Mutating an antibody Fv against a Halarchaeum protein

The target is a twin-arginine translocation signal domain-containing protein from Halarchaeum.

Target sequence: MDRRTLLRGAGTVALAALAGCAGTESAESSLLVASEDFHFDDDGALVVTAVVSNVGDARHGATVVFAPEVNGELVERRIEVELGAHETRAVETTYGDVDEADVSSLELSVSLEDVR

Starting Fv, with each chain numbered sequentially: VH: QVQLTESGPGLVAPSQSLSITCTVSGFPRTKYSVHWVRQPPGKGLEWLVVILDSGSTFYNSALKSRLSISKDNSKSQVFLKMNSLQTDDTAMYYCARGSRMDYWGQGTTLTVSS VL: DIELTQSPATLSVTPGDSVSLSCRASQSISKELHWYQQKSHESPRLLIKYASTLESGIPSRFSGSGSGTDFTLSINSVETEDFGMYFCQQDYARPYTFGGGTKLEIK

Here is the predicted structure of the unmutated complex.
Amino acid sequence: MDRRTLLRGAGTVALAALAGCAGTESAESSLLVASEDFHFDDDGALVVTAVVSNVGDARHGATVVFAPEVNGELVERRIEVELGAHETRAVETTYGDVDEADVSSLELSVSLEDVR
Amino acid sequence: QVQLTESGPGLVAPSQSLSITCTVSGFPRTKYSVHWVRQPPGKGLEWLVVILDSGSTFYNSALKSRLSISKDNSKSQVFLKMNSLQTDDTAMYYCARGSRMDYWGQGTTLTVSS
Amino acid sequence: DIELTQSPATLSVTPGDSVSLSCRASQSISKELHWYQQKSHESPRLLIKYASTLESGIPSRFSGSGSGTDFTLSINSVETEDFGMYFCQQDYARPYTFGGGTKLEIK
Repeated sequence: MDRRTLLRGAGTVALAALAGCAGTESAESSLLVASEDFHFDDDGALVVTAVVSNVGDARHGATVVFAPEVNGELVERRIEVELGAHETRAVETTYGDVDEADVSSLELSVSLEDVR
Repeated sequence: QVQLTESGPGLVAPSQSLSITCTVSGFPRTKYSVHWVRQPPGKGLEWLVVILDSGSTFYNSALKSRLSISKDNSKSQVFLKMNSLQTDDTAMYYCARGSRMDYWGQGTTLTVSS
Repeated sequence: DIELTQSPATLSVTPGDSVSLSCRASQSISKELHWYQQKSHESPRLLIKYASTLESGIPSRFSGSGSGTDFTLSINSVETEDFGMYFCQQDYARPYTFGGGTKLEIK
């Protein structure tokens, strides 16, 4: 939907032209959700995964917001992460009450909030 | 009957490496994950790593630089390696199967001492 | 890392008593909380998964409840084989973590 729009950070490119900003980077332009996926584990439970990348030179944190829509119902979860410079991490959450046999539709949505 | 058996060296000197094998038999499902969990004497449980049926691996980040996990499906074995051992790595090491760790081995004791 | 805090550290009871063991998570973990029993010199044994689902073969005197941050394991009418350590564990987020344990001992 608009997760790429949320990561565009207004004015960041224009500020990059200021040579005097040495050593400081924007957390919002450094963290991104590289991909999202799901699988069912060996109990049949839904697991939602997001790959989060820090493409910057400093440590940054965020809240990973999982918001899959399962059979038309939104089920939100939140996980705090901290990533070092150039770190990529798979972040996941298990929905123990969502069984593979009961899923007829699934639409993934993963975003970052409180990026710092 | 699901059975997991850990085997390892027992006693290892500091700065050396550990290699522990988990042998699995009798599992009722064809797809499974294997976890390694350790327990220092008189203390609680610490999750170390999981290897999924797909071969994907996920490590406890505090120990990631010293750990590796691999498997040999033809022998029904999972291998844990740990480098740069110190005395505080002394613990019982368990392997466990299943996403909720519903099958555990008896554990194998590792003592790290000069 | 998500911390799980178990209380009390020790419960001293007489067989036949009913007890409740607490596990509190440092952030919401929904219902992704599991309970294990560990008797002296034995491996952990899964009792309850997803906060309240009793594992096959576990006596019905065990039950679990809670969601979010506060979870409870209950034992109705403790039997002599129930004495030992009890641990909660979360797999909501990696690294998976265990609580420090509650020791259930005879009074």

Every structure and binding outcome here comes from computation, not experiment.

The first trial, heavy S54T, is predicted to strengthen binding. Neither side chain at this CDR-H2 position holds a steady target contact, so the effect is probably indirect. Elsewhere, heavy Y32 now rests against target D42, and light E32 gains packing on target Y95 while coming close to the like-charged D97. This variant becomes the template, the best design so far, against which the next trial is judged.

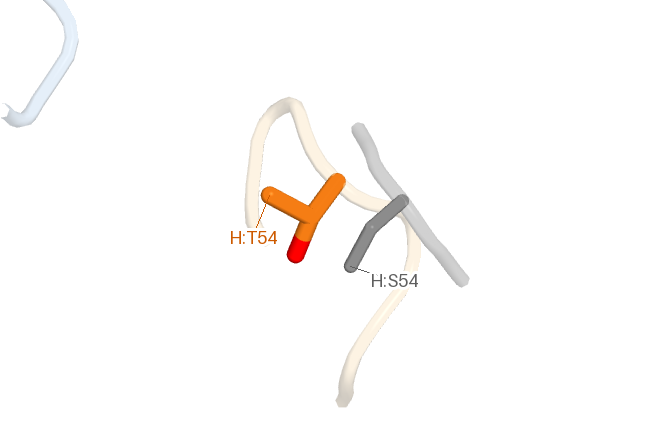
Heavy S54T, with the old side chain gray and the new one orange; target residues, blue in these close-ups, are too distant to appear here. Only one of the repeated predictions is pictured each time, with dashes for its possible hydrogen bonds; the description keeps to bonds found in a majority of the models.

Heavy S99R is predicted to be very damaging. In CDR-H3, the serine sits against target D41 and hydrogen bonds to D42, including through its backbone. Arginine would seem to suit these acids, but the variant has no reliable modelled pose. The long side chain may lack room in this setting, and the template keeps serine.

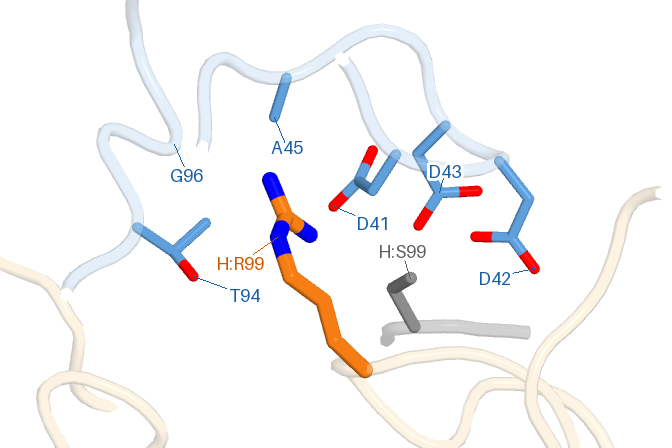
Heavy S99R with target D41, D42, D43, A45, T94 and G96.

With heavy D102A, predicted affinity is lower. This CDR-H3 position makes no lasting target contact as either residue, and light E32 merely loses its proximity to target D97. The contacts don't explain the result, though the aspartate may help shape the loop. It stays.

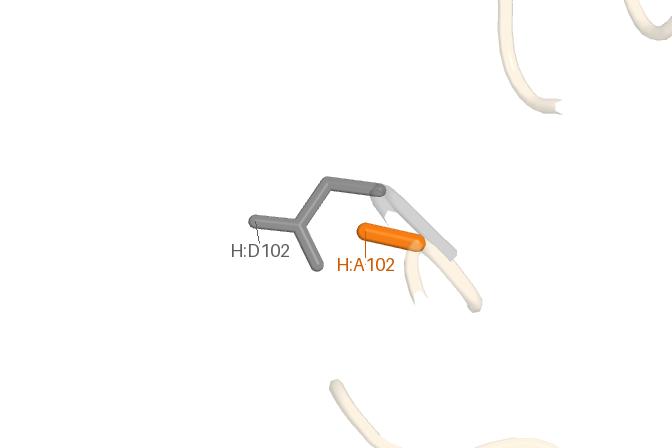
Heavy D102A, with no target residue near enough to draw.

Heavy D53S is computed to be unfavorable. The CDR-H2 aspartate only grazes target D42, and serine makes no steady contact. Light E32 also stops packing against target R77, hinting at a small shift across the interface. The mutation is dropped.

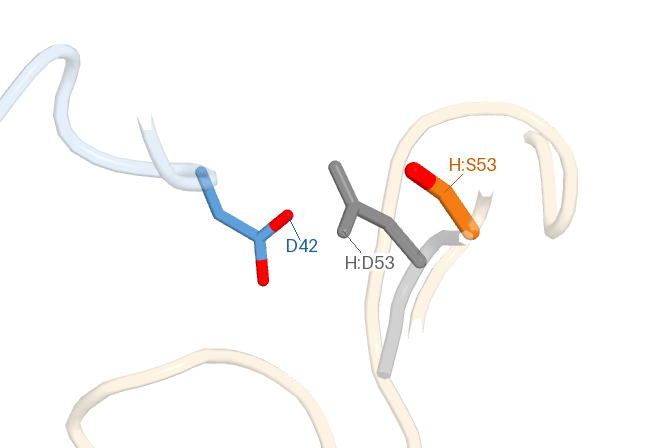
Heavy D53S beside target D42.

Light E32F + light K49L is predicted to weaken binding sharply. In the template, E32 of CDR-L1 forms a salt bridge with target R77, hydrogen bonds to the G96 backbone and lies against R77, T94 and Y95. Framework K49 pairs with target D43. Hydrophobic side chains can make neither salt bridge, which may be why no dependable pose emerges. The pair is discarded, with the blame unassigned.

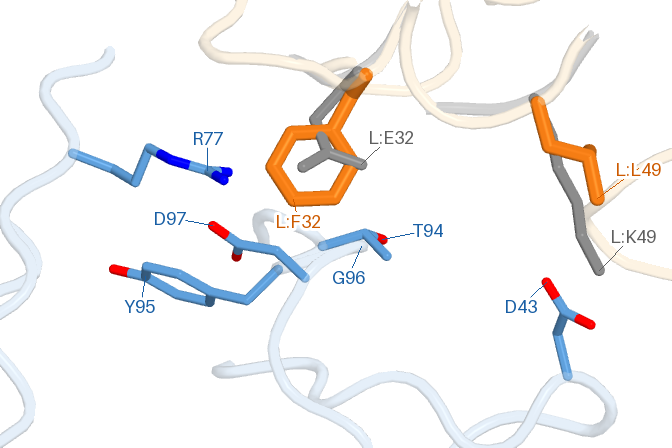
Light E32F + light K49L, laid onto the template's pose, with target D43, R77, T94, Y95, G96 and D97.

Predicted affinity is lower for light K49H + light R94Q. Histidine loses the salt bridge to target D43, and glutamine in CDR-L3 only brushes target E92, which the arginine paired with. Heavy R100 also loses its bridge to target D41, while light Y50 moves its hydrogen bond from D43 to D97. Giving up positive charge against these acids is a plausible cause, and neither mutation is kept.

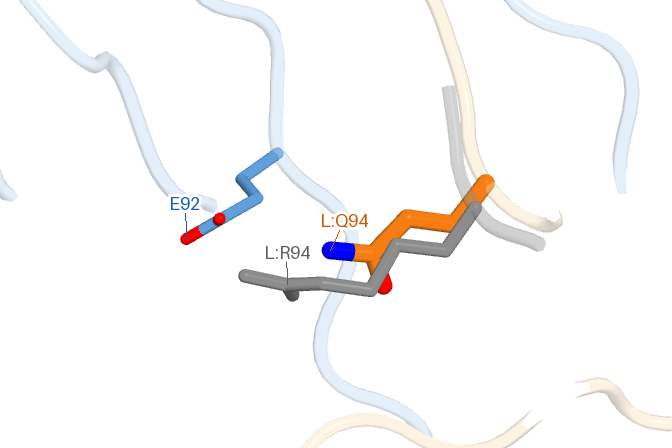
Light R94Q next to target E92.

Light E32D is computed to be strongly unfavorable. Aspartate retains the salt bridge with target R77 and the hydrogen bond to the G96 backbone, but no longer packs against R77, T94 or Y95. Charge alone therefore seems insufficient, and glutamate's extra methylene probably supplies a needed fit. E32 remains.

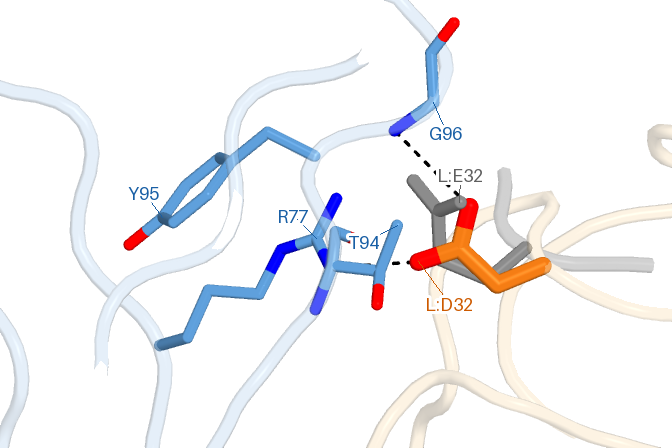
Light E32D with target R77, T94, Y95 and G96.

Heavy G98K + light K49R is predicted to be highly damaging. The CDR-H3 glycine makes only glancing contact with target D42, and light K49 bridges to D43. The variant cannot be placed with confidence. Lysine may crowd the loop, or arginine may fit poorly at D43, but the trial doesn't separate them. The template is unchanged.

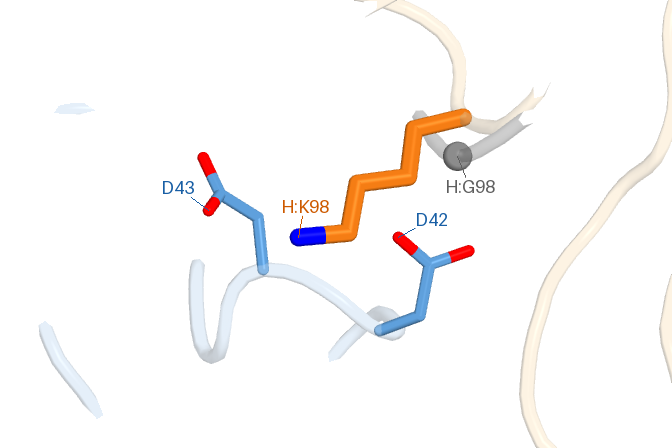
Heavy G98K, overlaid on the template's pose, near target D42 and D43.

Heavy L52S is predicted to be advantageous. Neither residue at this CDR-H2 position steadily touches the target, so the contacts offer no explanation. A smaller, polar side chain might let neighboring loops settle differently. S52 joins T54 in the template.

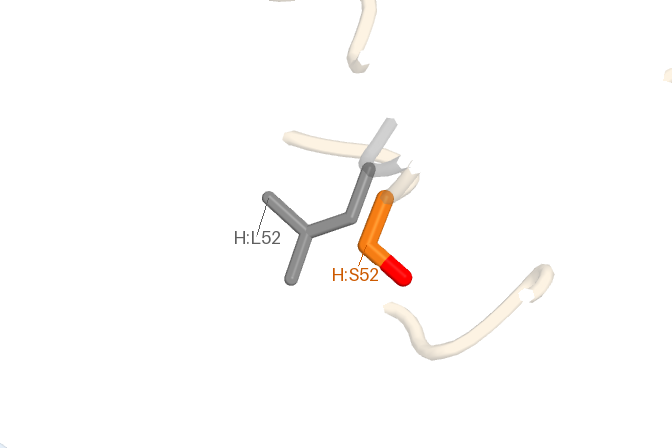
Heavy L52S, with no target residue in drawing range.

For heavy S99R + light R94T, predicted affinity is higher. Heavy R99 keeps the backbone hydrogen bond to target D42, packs on D41 and V47, and takes over the salt bridge with E92, which light T94 hardly reaches. Heavy D53 and T54 now engage target H39, and heavy F58 meets A90, although heavy S33 loses its hydrogen bonds to D42.

S99R fared badly on its own, so context matters. Removing light R94 may free space and an acidic partner for the new arginine, though heavy L52S has also arrived since then. Both mutations carry forward.

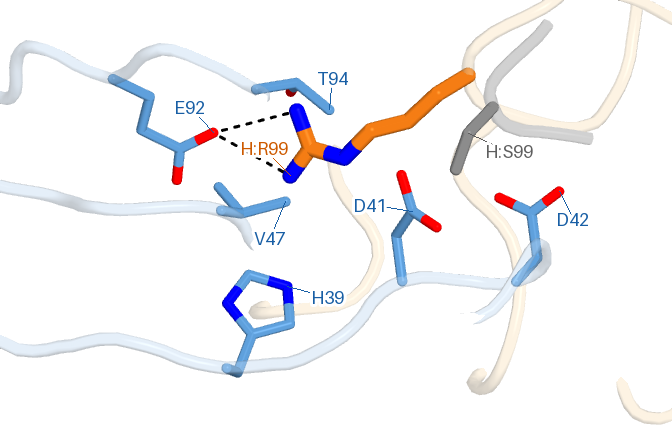
Heavy S99R with target H39, D41, D42, V47, E92 and T94.

Heavy R100N + light E32Y is predicted to weaken binding greatly. R100 in CDR-H3 bridges target D41 and D43, while light E32 pairs with R77. Both replacements are neutral, and no trustworthy pose results. Lost charge pairing and tyrosine's bulk could each contribute. Both are left out.

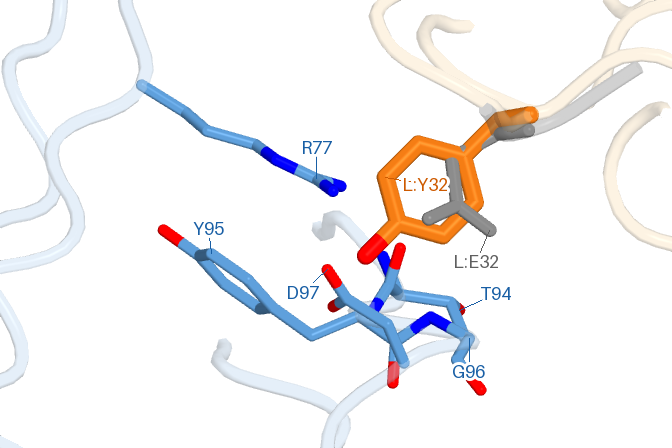
Light E32Y, superimposed on the template's pose, with target R77, T94, Y95, G96 and D97.

Heavy D53L + heavy R100K is computed to be very unfavorable. Leucine packs on target H39 and D41 but gives up the hydrogen bond to H39. Lysine bridges D42 and D43, where arginine bridged D41 and D43. Heavy R99 shifts from D41 toward target T94, and light E32 loses its packing on R77. New backbone hydrogen bonds from CDR-L3 to target T94 apparently don't compensate, and the template stands.

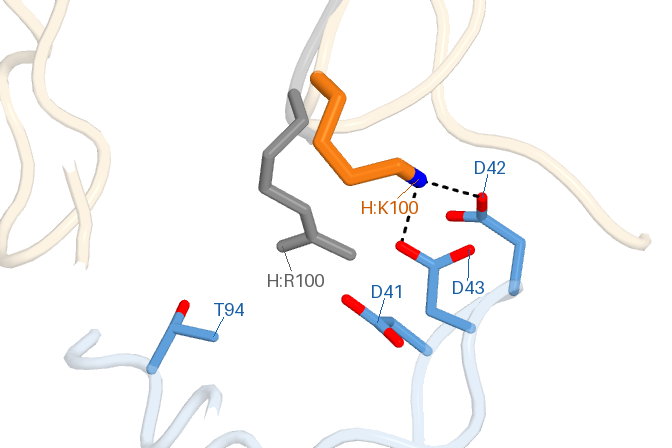
Heavy R100K with target D41, D42, D43 and T94.

Heavy R99L + light Y50N is predicted to be severely damaging. Leucine keeps the backbone bond to target D42 and touches T94, but loses the E92 salt bridge and the packing on D41 and V47. In CDR-L2, asparagine still rests on target G96 but lacks tyrosine's hydrogen bond to D43. A hydrophobic residue among acids is a likely, though unisolated, liability. Neither mutation is retained.

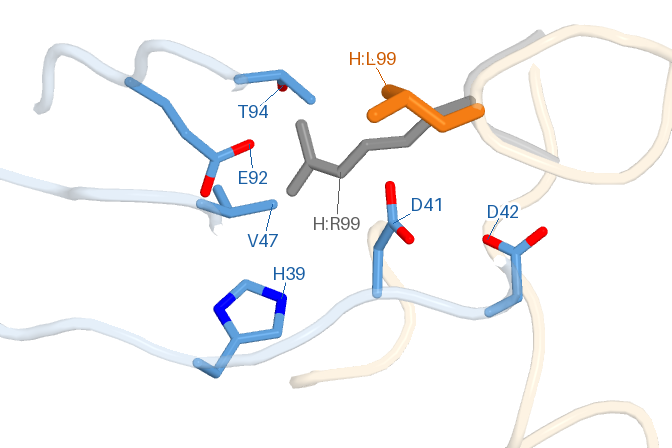
Heavy R99L with target H39, D41, D42, V47, E92 and T94.

Heavy D53E + heavy R99K is predicted to strengthen binding. Glutamate preserves the hydrogen bond to target H39 and adds packing on H39 and D41, combining what aspartate and leucine each offered. Lysine trades the E92 salt bridge for one with D41, hydrogen bonds to target T94 and keeps the backbone bond to D42. Light D91, Y92 and T94 gain backbone hydrogen bonds with the target strand carrying E92 and T94, while light E32 loses some packing. The credit can't be divided, and both mutations enter the template.

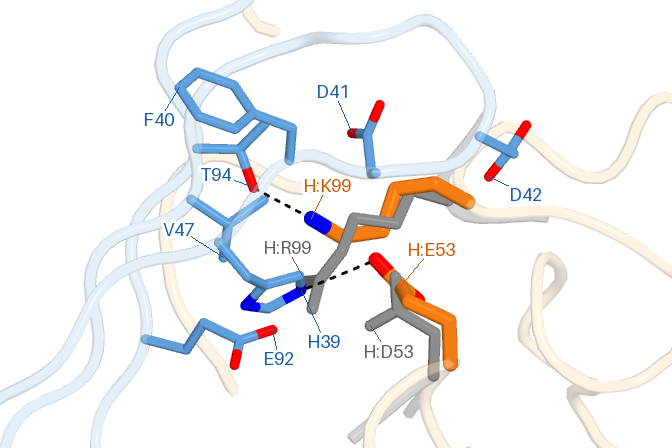
Heavy R99K + heavy D53E with target H39, F40, D41, D42, V47, E92 and T94.

Light Y50K is computed to be favorable. Lysine still packs on target G96 but loses the hydrogen bond to D43, and heavy F58 gains contact with target V91. No new salt bridge appears, so the benefit may come from general attraction to this acidic region. The mutation is kept.

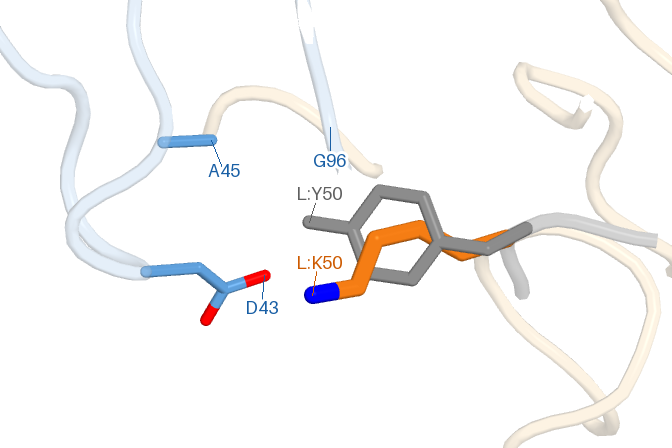
Light Y50K with target D43, A45 and G96.

That variant is the best overall, with a confidently modelled interface and much higher predicted affinity than the start. It carries heavy L52S + D53E + S54T + S99K and light Y50K + R94T.

Final Fv: VH: QVQLTESGPGLVAPSQSLSITCTVSGFPRTKYSVHWVRQPPGKGLEWLVVISETGSTFYNSALKSRLSISKDNSKSQVFLKMNSLQTDDTAMYYCARGKRMDYWGQGTTLTVSS VL: DIELTQSPATLSVTPGDSVSLSCRASQSISKELHWYQQKSHESPRLLIKKASTLESGIPSRFSGSGSGTDFTLSINSVETEDFGMYFCQQDYATPYTFGGGTKLEIK

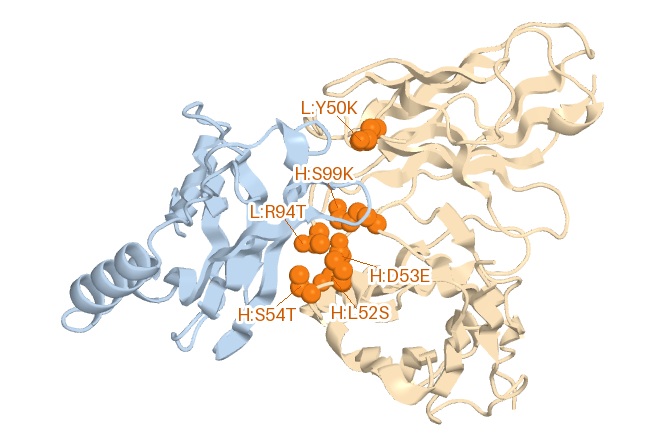
The final complex, with the target pale blue, the binder pale orange and side chains that differ from the start as orange spheres.

For this target, the predictions favor positive side chains around the acidic D41 to D43 stretch: arginine at heavy 100, lysine at light 49, and lysine at heavy 99 in combination with threonine at light 94. They also favor lysine at light 50 by target G96, glutamate at light 32 against target T94 and G96, and a long polar side chain at heavy 53 against H39. Heavy F58 covers target A90 to E92, light Y92 covers R77 and I79, and the CDR-L3 backbone bonds to the adjacent strand. Away from direct contact, serine at heavy 52 and aspartate at heavy 102 are preferred.

The predictions argue against shortening light E32 or introducing heavy R99 with light R94 still present. Aromatics at light 32, lysine at heavy 98 and replacements for heavy R100 or light K49 also look risky, although each was tried only alongside another mutation.